The target is a blue (type 1) copper domain-containing protein from candidate bacterial phyla.

Target sequence: MNHKQVTRRHLFKTAGVVALSGAALQLGMGASALAQKDPTTADLEIRIGEFYFQVAGKDKNAPIELEAGKELLIKFVNEGSILHEAHFGRTADLATRRYQEELMPGFLGLHLAPQQQASVHLLVPSDRKGEWEIGCLITGHYEAGQKTKLVIK

Starting minibinder, 80 residues: MSSDRFEFPLRSRAGEPLSDAEARRILFAARRELEAEGWERLAFGTQYVLEAPDGVYLVVNRADEEEARRLAEILRRLRR

Predicted complex (target, then binder):
Amino acid sequence: MNHKQVTRRHLFKTAGVVALSGAALQLGMGASALAQKDPTTADLEIRIGEFYFQVAGKDKNAPIELEAGKELLIKFVNEGSILHEAHFGRTADLATRRYQEELMPGFLGLHLAPQQQASVHLLVPSDRKGEWEIGCLITGHYEAGQKTKLVIK
Amino acid sequence: MSSDRFEFPLRSRAGEPLSDAEARRILFAARRELEAEGWERLAFGTQYVLEAPDGVYLVVNRADEEEARRLAEILRRLRR
Repeated sequence: MNHKQVTRRHLFKTAGVVALSGAALQLGMGASALAQKDPTTADLEIRIGEFYFQVAGKDKNAPIELEAGKELLIKFVNEGSILHEAHFGRTADLATRRYQEELMPGFLGLHLAPQQQASVHLLVPSDRKGEWEIGCLITGHYEAGQKTKLVIK
Repeated sequence: MSSDRFEFPLRSRAGEPLSDAEARRILFAARRELEAEGWERLAFGTQYVLEAPDGVYLVVNRADEEEARRLAEILRRLRR
């Protein structure tokens, strides 16, 4: 039980709190007005090619570590010649293409055509610490080894 | 699963594609508004910025029409 959370919970249950939160956002705090949070630099860039995921300075398909509970901006770049995907999941889920767990609620992954880039805003919950994978689920790619360990600390 | 995927062009009011930096700022602002309104799944789990040859998009995987309409309203408001 959290004394501050009980107070915040009561505020969330009132229509006034929701309206005030929306009003605060409306009072000229647009994206450019949030200067303290400038997400122009990625915390990590992951390159995708046939048949790998790679962080600069690491081997192809070397394990990737991310911190739970921290807002991260992850940039994916498809430098390969064909379509690739980056799906986040447990090994069993990716291997079978059937999801029992999600690294983040509602997010399974992304797909990129050659030369496309994507920026993903991740906030991994602390109860998701442990071993995961990033894998491409295009037919044959995962089985060809297009996967890497993803360790959430 | 294209029926659950929505792509929102990120453009200025003058119609010009936003820069990557501006698009990322919009992403964070939109997520904050969604979180404040109680759209937690949409705020944190389903959005990314896609850079394509014809411009920059905010992409939502696995959203329903209500979620997509709400995000569209937020994005329209955040344009400069």

The target's site includes strands bearing Leu73, Lys75, His111 and Gln115 through Leu122, with loops around Pro39 and Phe107. The binder meets it with helices, loops and its second strand. All complexes here are modelled, and their binding outcomes are predicted, not measured.

Problem, round 1. What does lysine in place of the binder's Arg70 do to predicted affinity?

Solution. It raises it, and this variant becomes the running best. Neither side chain, on the third helix, holds a target contact. The binder shifts, its Arg25 meeting target Thr40 and its Arg41 leaving target Gly106, but the contacts offer no clear explanation.

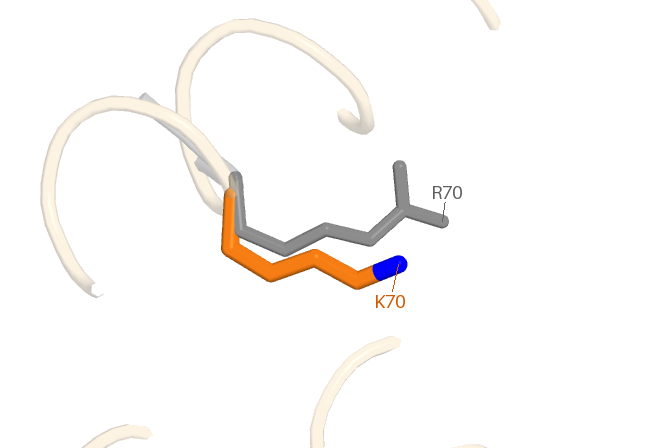
Lysine (orange) in place of Arg70 (gray), with no target residue (blue when present) near enough to draw. Only one of the repeated predictions is pictured each time, with dashes for its possible hydrogen bonds; the text goes by what most predictions agree on, which may be fewer bonds.

Problem, round 2. With tyrosine in place of Phe6, aspartate in place of Thr46 and glutamate in place of Asn61, is the binder a weaker or stronger partner?

Solution. Stronger, by prediction, and all three replacements carry forward. On the first strand, Tyr6 gives up Phe6's contacts with target Gln5 and Arg8. Loop residue Thr46 lies against target Met104, Phe107 and Val120; aspartate keeps Phe107 and hydrogen-bonds to the target backbone at Leu108 and Gly109. Glu61, also in a loop, trades a hydrogen bond to target Gly109 for bonds to target His111 and contact with Leu110. Carboxylates accept hydrogen bonds well from backbone NH groups, which may help, but no replacement can be credited alone.

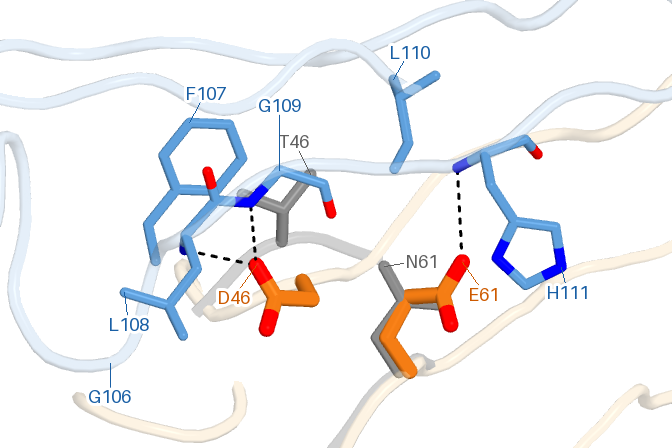
Aspartate in place of Thr46 and glutamate in place of Asn61, beside target Gly106 through His111.

Problem, round 3. Is binding diminished with asparagine in place of Ser12?

Solution. No, predicted binding is about the same, and the running best stays. Neither residue engages the target steadily from this loop.

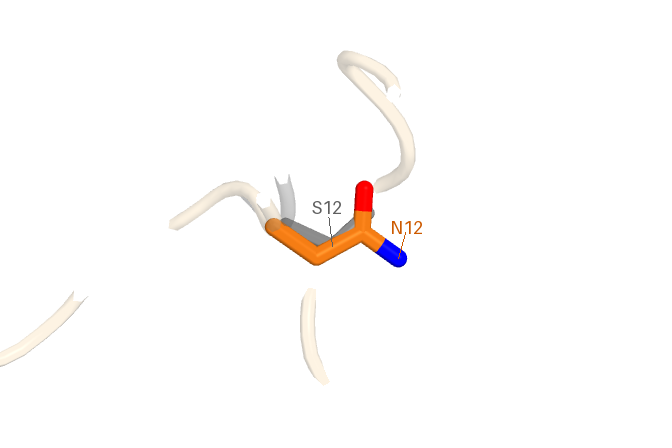
Asparagine in place of Ser12, with no target residue nearby.

Problem, round 4. What does serine in place of Tyr48 do to predicted affinity?

Solution. It reduces it greatly, so tyrosine stays. From the second strand, Tyr48 rests on target Leu110, Ala118 and Val120 and hydrogen-bonds to the backbone of target His111. The variant cannot be placed reliably, probably because serine is too small and polar to cover this hydrophobic patch.

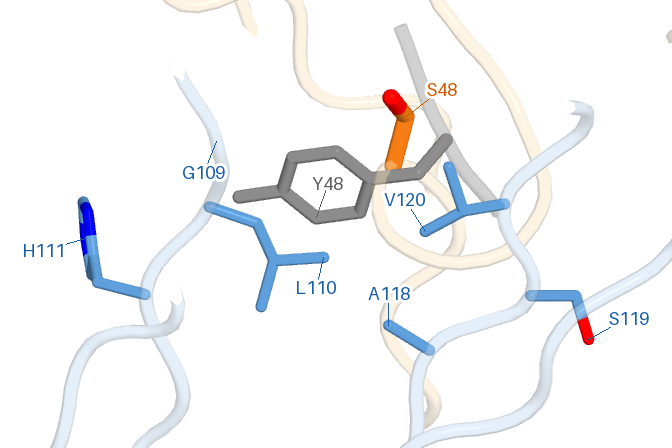
Serine in place of Tyr48, overlaid on the earlier pose beside target Leu110, Ala118 and Val120.

Problem, round 5. Does leucine in place of Ala21 make a weaker or stronger partner?

Solution. Neither, by prediction, and alanine remains. Both touch target Thr40 from the first helix, so the extra bulk seems to add nothing.

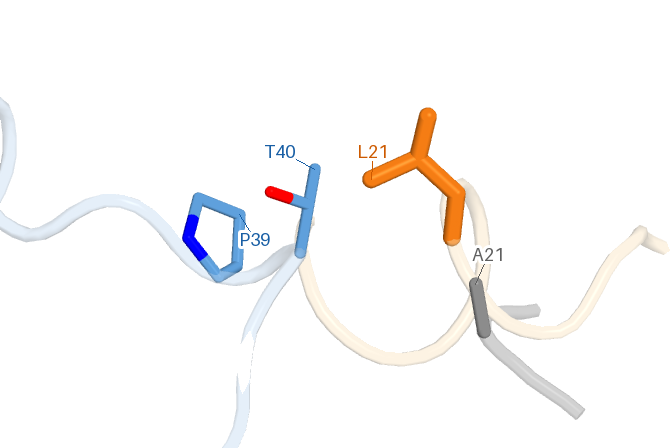
Leucine in place of Ala21, near target Pro39 and Thr40.

Problem, round 6. Is binding diminished with glutamate in place of Asp20?

Solution. No; predicted binding is greatly enhanced, giving a new running best. Asp20, on the first helix, has no lasting target contact, whereas glutamate forms a salt bridge with target Lys75. The charge is unchanged, so the added methylene probably supplies the reach. As the binder shifts, its Arg25 regains target Thr40 and its Glu51 stops packing against target Gln117.

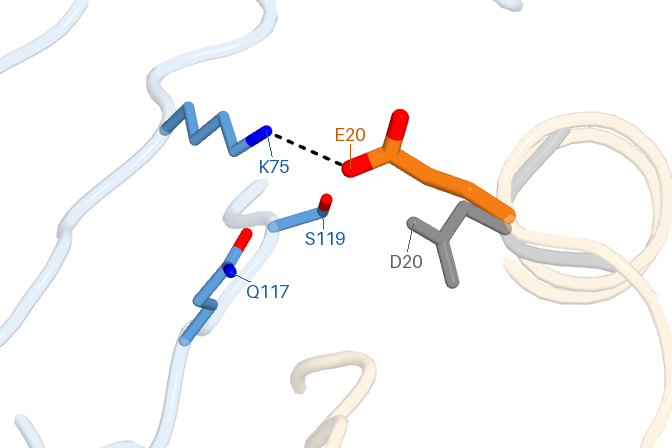
Glutamate in place of Asp20, with target Lys75, Gln117 and Ser119.

Problem, round 7. What does tyrosine in place of Phe28 do to predicted affinity?

Solution. It reduces it sharply, so phenylalanine stays. On the first helix, Phe28 nestles against target Pro39, Leu73 and His121. Tyrosine keeps only His121, adding a hydrogen bond to it. Binder Arg32 also loses its salt bridge to target Glu71, and binder Phe44 leaves target Leu123. The hydroxyl seems to cost more in nonpolar packing than its bond repays.

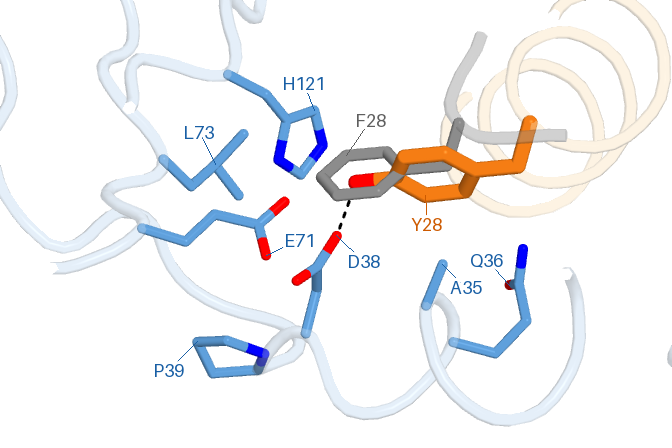
Tyrosine in place of Phe28, with target Pro39, Glu71, Leu73 and His121.

Problem, round 8. On the current running best, does asparagine in place of Ser12 make a weaker or stronger partner?

Solution. Again neither, as computed, and serine remains. The position still lacks a steady target contact, though binder Asp46 stops packing against target Leu108.

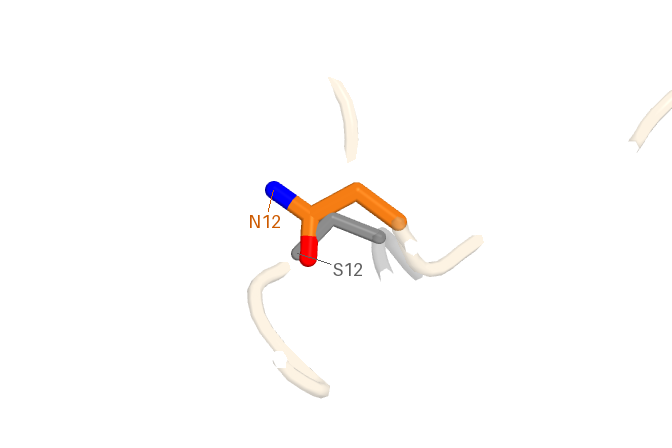
Asparagine in place of Ser12, with no target residue within drawing range.

Problem, round 9. Is binding diminished with proline in place of Arg13, tyrosine in place of Phe28 and valine in place of Glu67?

Solution. Yes, predicted binding is much diminished, and none is kept. Positions 13 (loop) and 67 (third helix) hold no target contact before or after. Tyr28 touches target Gln36, Pro39 and His121, hydrogen-bonding to the last, but again loses Leu73. Round 7 suggests that tyrosine could account for the drop, without clearing its companions.

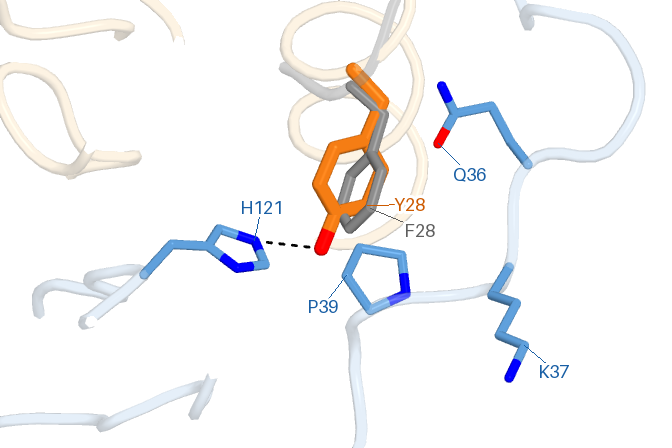
Tyrosine in place of Phe28, near target Gln36, Pro39 and His121.

Problem, round 10. What do asparagine in place of Ser12, serine in place of Leu42 and valine in place of Glu67 do to predicted affinity?

Solution. They reduce it greatly and are dropped. None of the original residues contacts the target steadily, nor does Val67. Asn12 grazes target Ala19, and second-helix Ser42 brushes target Pro105 and Gly106. Binder Arg5 and Phe44 lose target His111 and Leu123, respectively. Since Asn12 alone is neutral, suspicion falls on the other replacements or the combination.

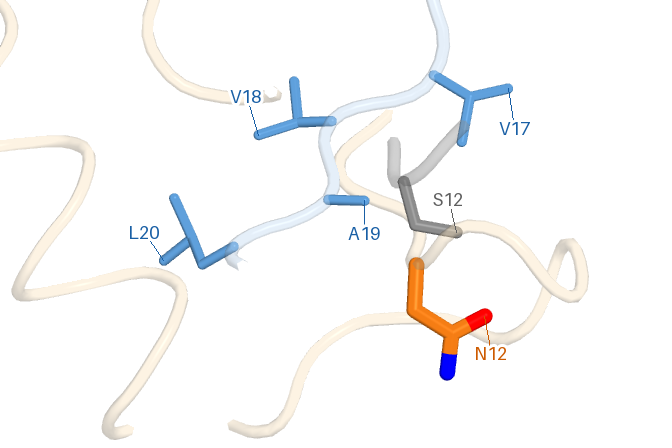
Asparagine in place of Ser12, beside target Val17 through Leu20.

Problem, round 11. With isoleucine in place of Arg11, isoleucine in place of Arg25 and glutamate in place of Phe28, is the binder a weaker or stronger partner?

Solution. Far weaker, by prediction, and the running best stands. Beforehand, loop residue Arg11 has no steady target contact, while first-helix Arg25 touches target Thr40. The variant has no dependable pose. A charge on Phe28's largely nonpolar patch is a plausible cause, though it is not tested alone.

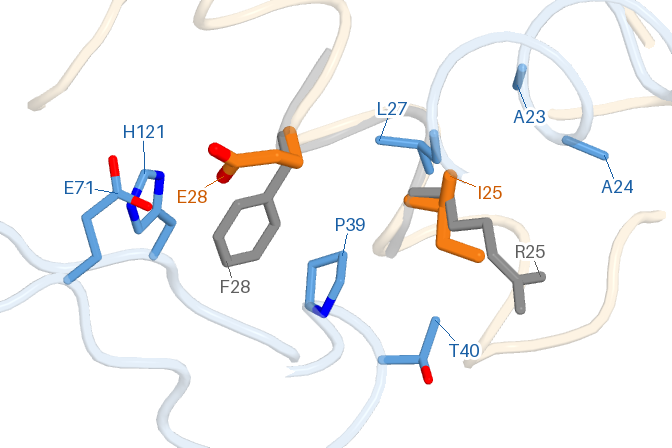
Glutamate in place of Phe28 and isoleucine in place of Arg25, overlaid on the earlier pose near target Pro39, Thr40 and His121.

Problem, round 12. Is binding diminished with aspartate in place of Ala43?

Solution. Yes, predicted binding is greatly diminished, so alanine stays. Neither residue holds the target from this second-helix position. However, the binder shifts, and despite some new contacts its Arg24 loses hydrogen bonds to target Thr40 and Ser119. The harm therefore appears indirect.

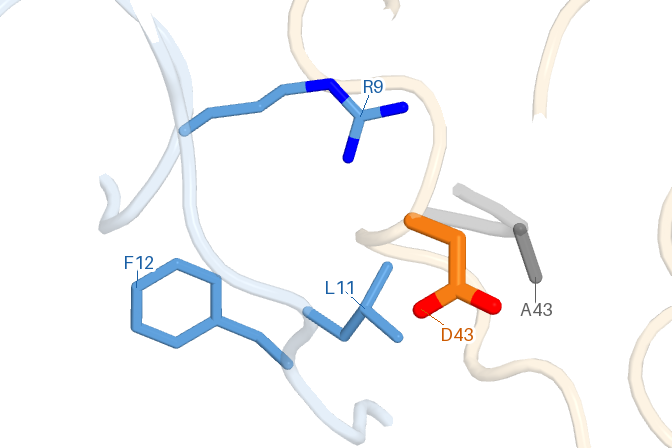
Aspartate in place of Ala43, with target Arg9, Leu11 and Phe12.

Problem, round 13. What does glutamine in place of Arg24 do to predicted affinity?

Solution. It reduces it, and arginine stays. From the first helix, Arg24 lies against target Thr40 and Leu73 and hydrogen-bonds to target Ser119 and the Thr40 backbone. Glutamine instead touches and bonds to target His121, which loses its packing with binder Leu27 and Arg31. Arginine's reach apparently outweighs any repulsion from nearby target Lys75.

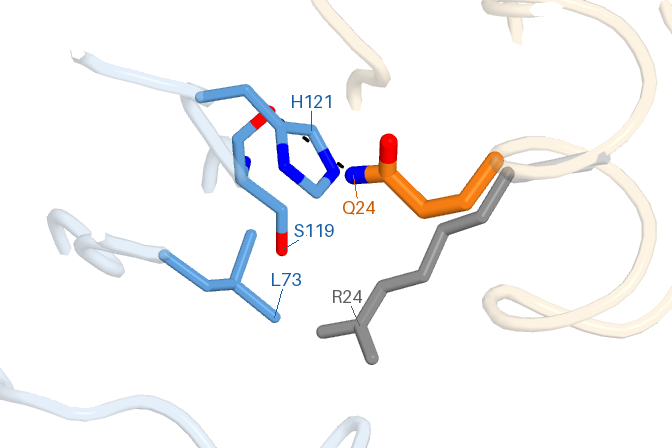
Glutamine in place of Arg24, with target Leu73, Ser119 and His121.

Problem, round 14. Do leucine in place of Met1, alanine in place of Pro9 and leucine in place of Tyr48 make a weaker or stronger partner?

Solution. Far weaker, as computed, and all are discarded. No reliable pose emerges. Terminal Met1 and first-strand Pro9 have no steady target contacts to lose, so Tyr48 is the likeliest loss. Together with round 4, this suggests that its patch needs a broad ring, beyond mere hydrophobicity.

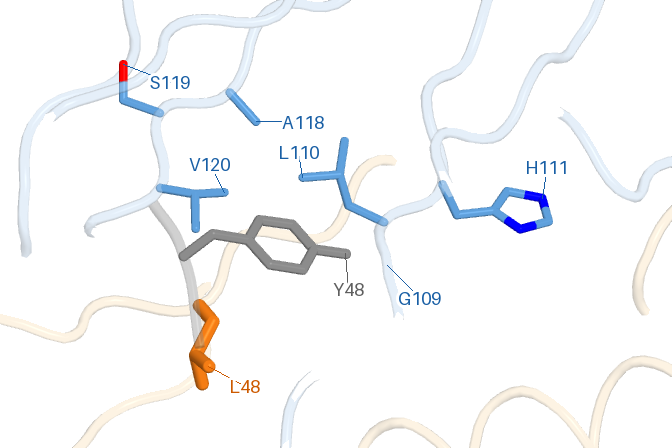
Leucine in place of Tyr48, with target Leu110, Ala118 and Val120.

Problem, round 15. Is binding diminished with valine in place of Ile26?

Solution. No, predicted binding is essentially unchanged, and isoleucine remains. Although on the first helix, neither side chain engages the target steadily.

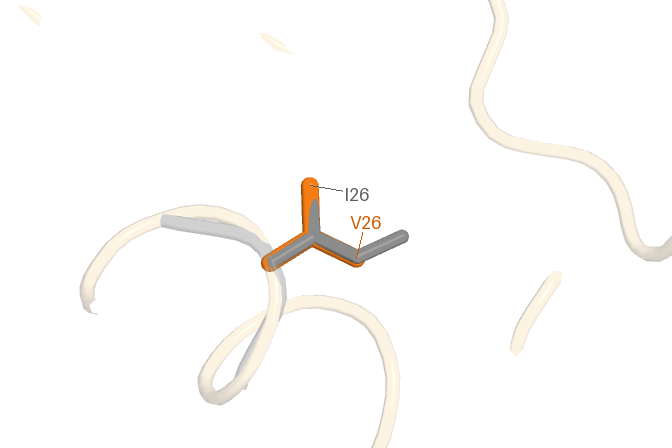
Valine in place of Ile26, with no target residue nearby.

Problem, round 16. What do asparagine in place of Asp4, tryptophan in place of Tyr6 and valine in place of Phe8 do to predicted affinity?

Solution. They reduce it sharply, and none carries forward. These positions lack steady target contacts, although the new loop residue Asn4 skims target Arg8 and Lys13. The binder's second helix gains contacts, but its Arg25, Leu27 and Arg32 lose target Thr40, His121 and Glu71, respectively. Resizing first-strand positions 6 and 8 may disturb the binder's own packing, but the cause is unresolved.

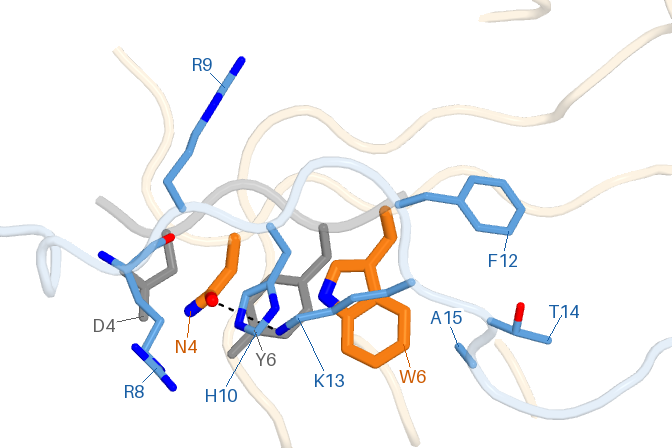
Asparagine in place of Asp4 and tryptophan in place of Tyr6, near target Arg8 and Lys13.

The overall best is the round 6 design, predicted to bind far better than the start. It carries Tyr6, Glu20, Asp46, Glu61 and Lys70.

Final sequence: MSSDRYEFPLRSRAGEPLSEAEARRILFAARRELEAEGWERLAFGDQYVLEAPDGVYLVVERADEEEARKLAEILRRLRR

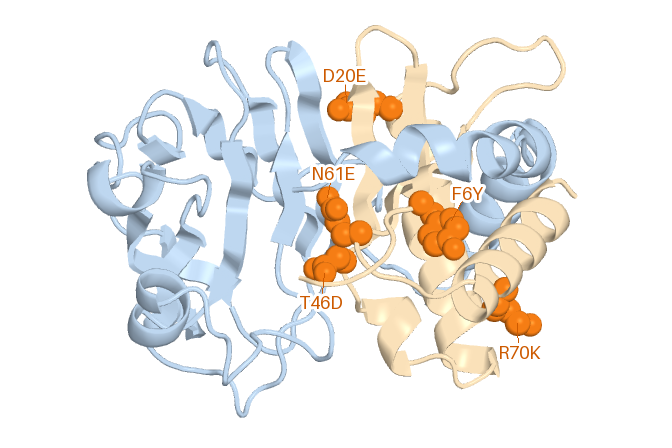
The final complex, with the target pale blue, the binder pale orange and side chains that differ from the start as orange spheres.

The predictions favor a binder with aromatic anchors: phenylalanine at 28 against target Pro39, Leu73 and His121, and tyrosine at 48 over target Leu110, Ala118 and Val120. Alongside, binder Val49 and Glu51 pair backbone to backbone with target Ser119 and Gln117.

Around these anchors, they favor long charged side chains: glutamate at 20 to reach target Lys75, and arginine at 24 to span target Thr40 and Ser119. Carboxylates at 46 and 61 appear to suit the target's Leu108 to His111 stretch, though they are tested only together with Tyr6.

They disfavor a hydroxyl or, probably, a charge at 28, a smaller nonaromatic residue at 48, glutamine at 24 and aspartate at 43. That last case shows that even a position without a steady target contact may not be free to change.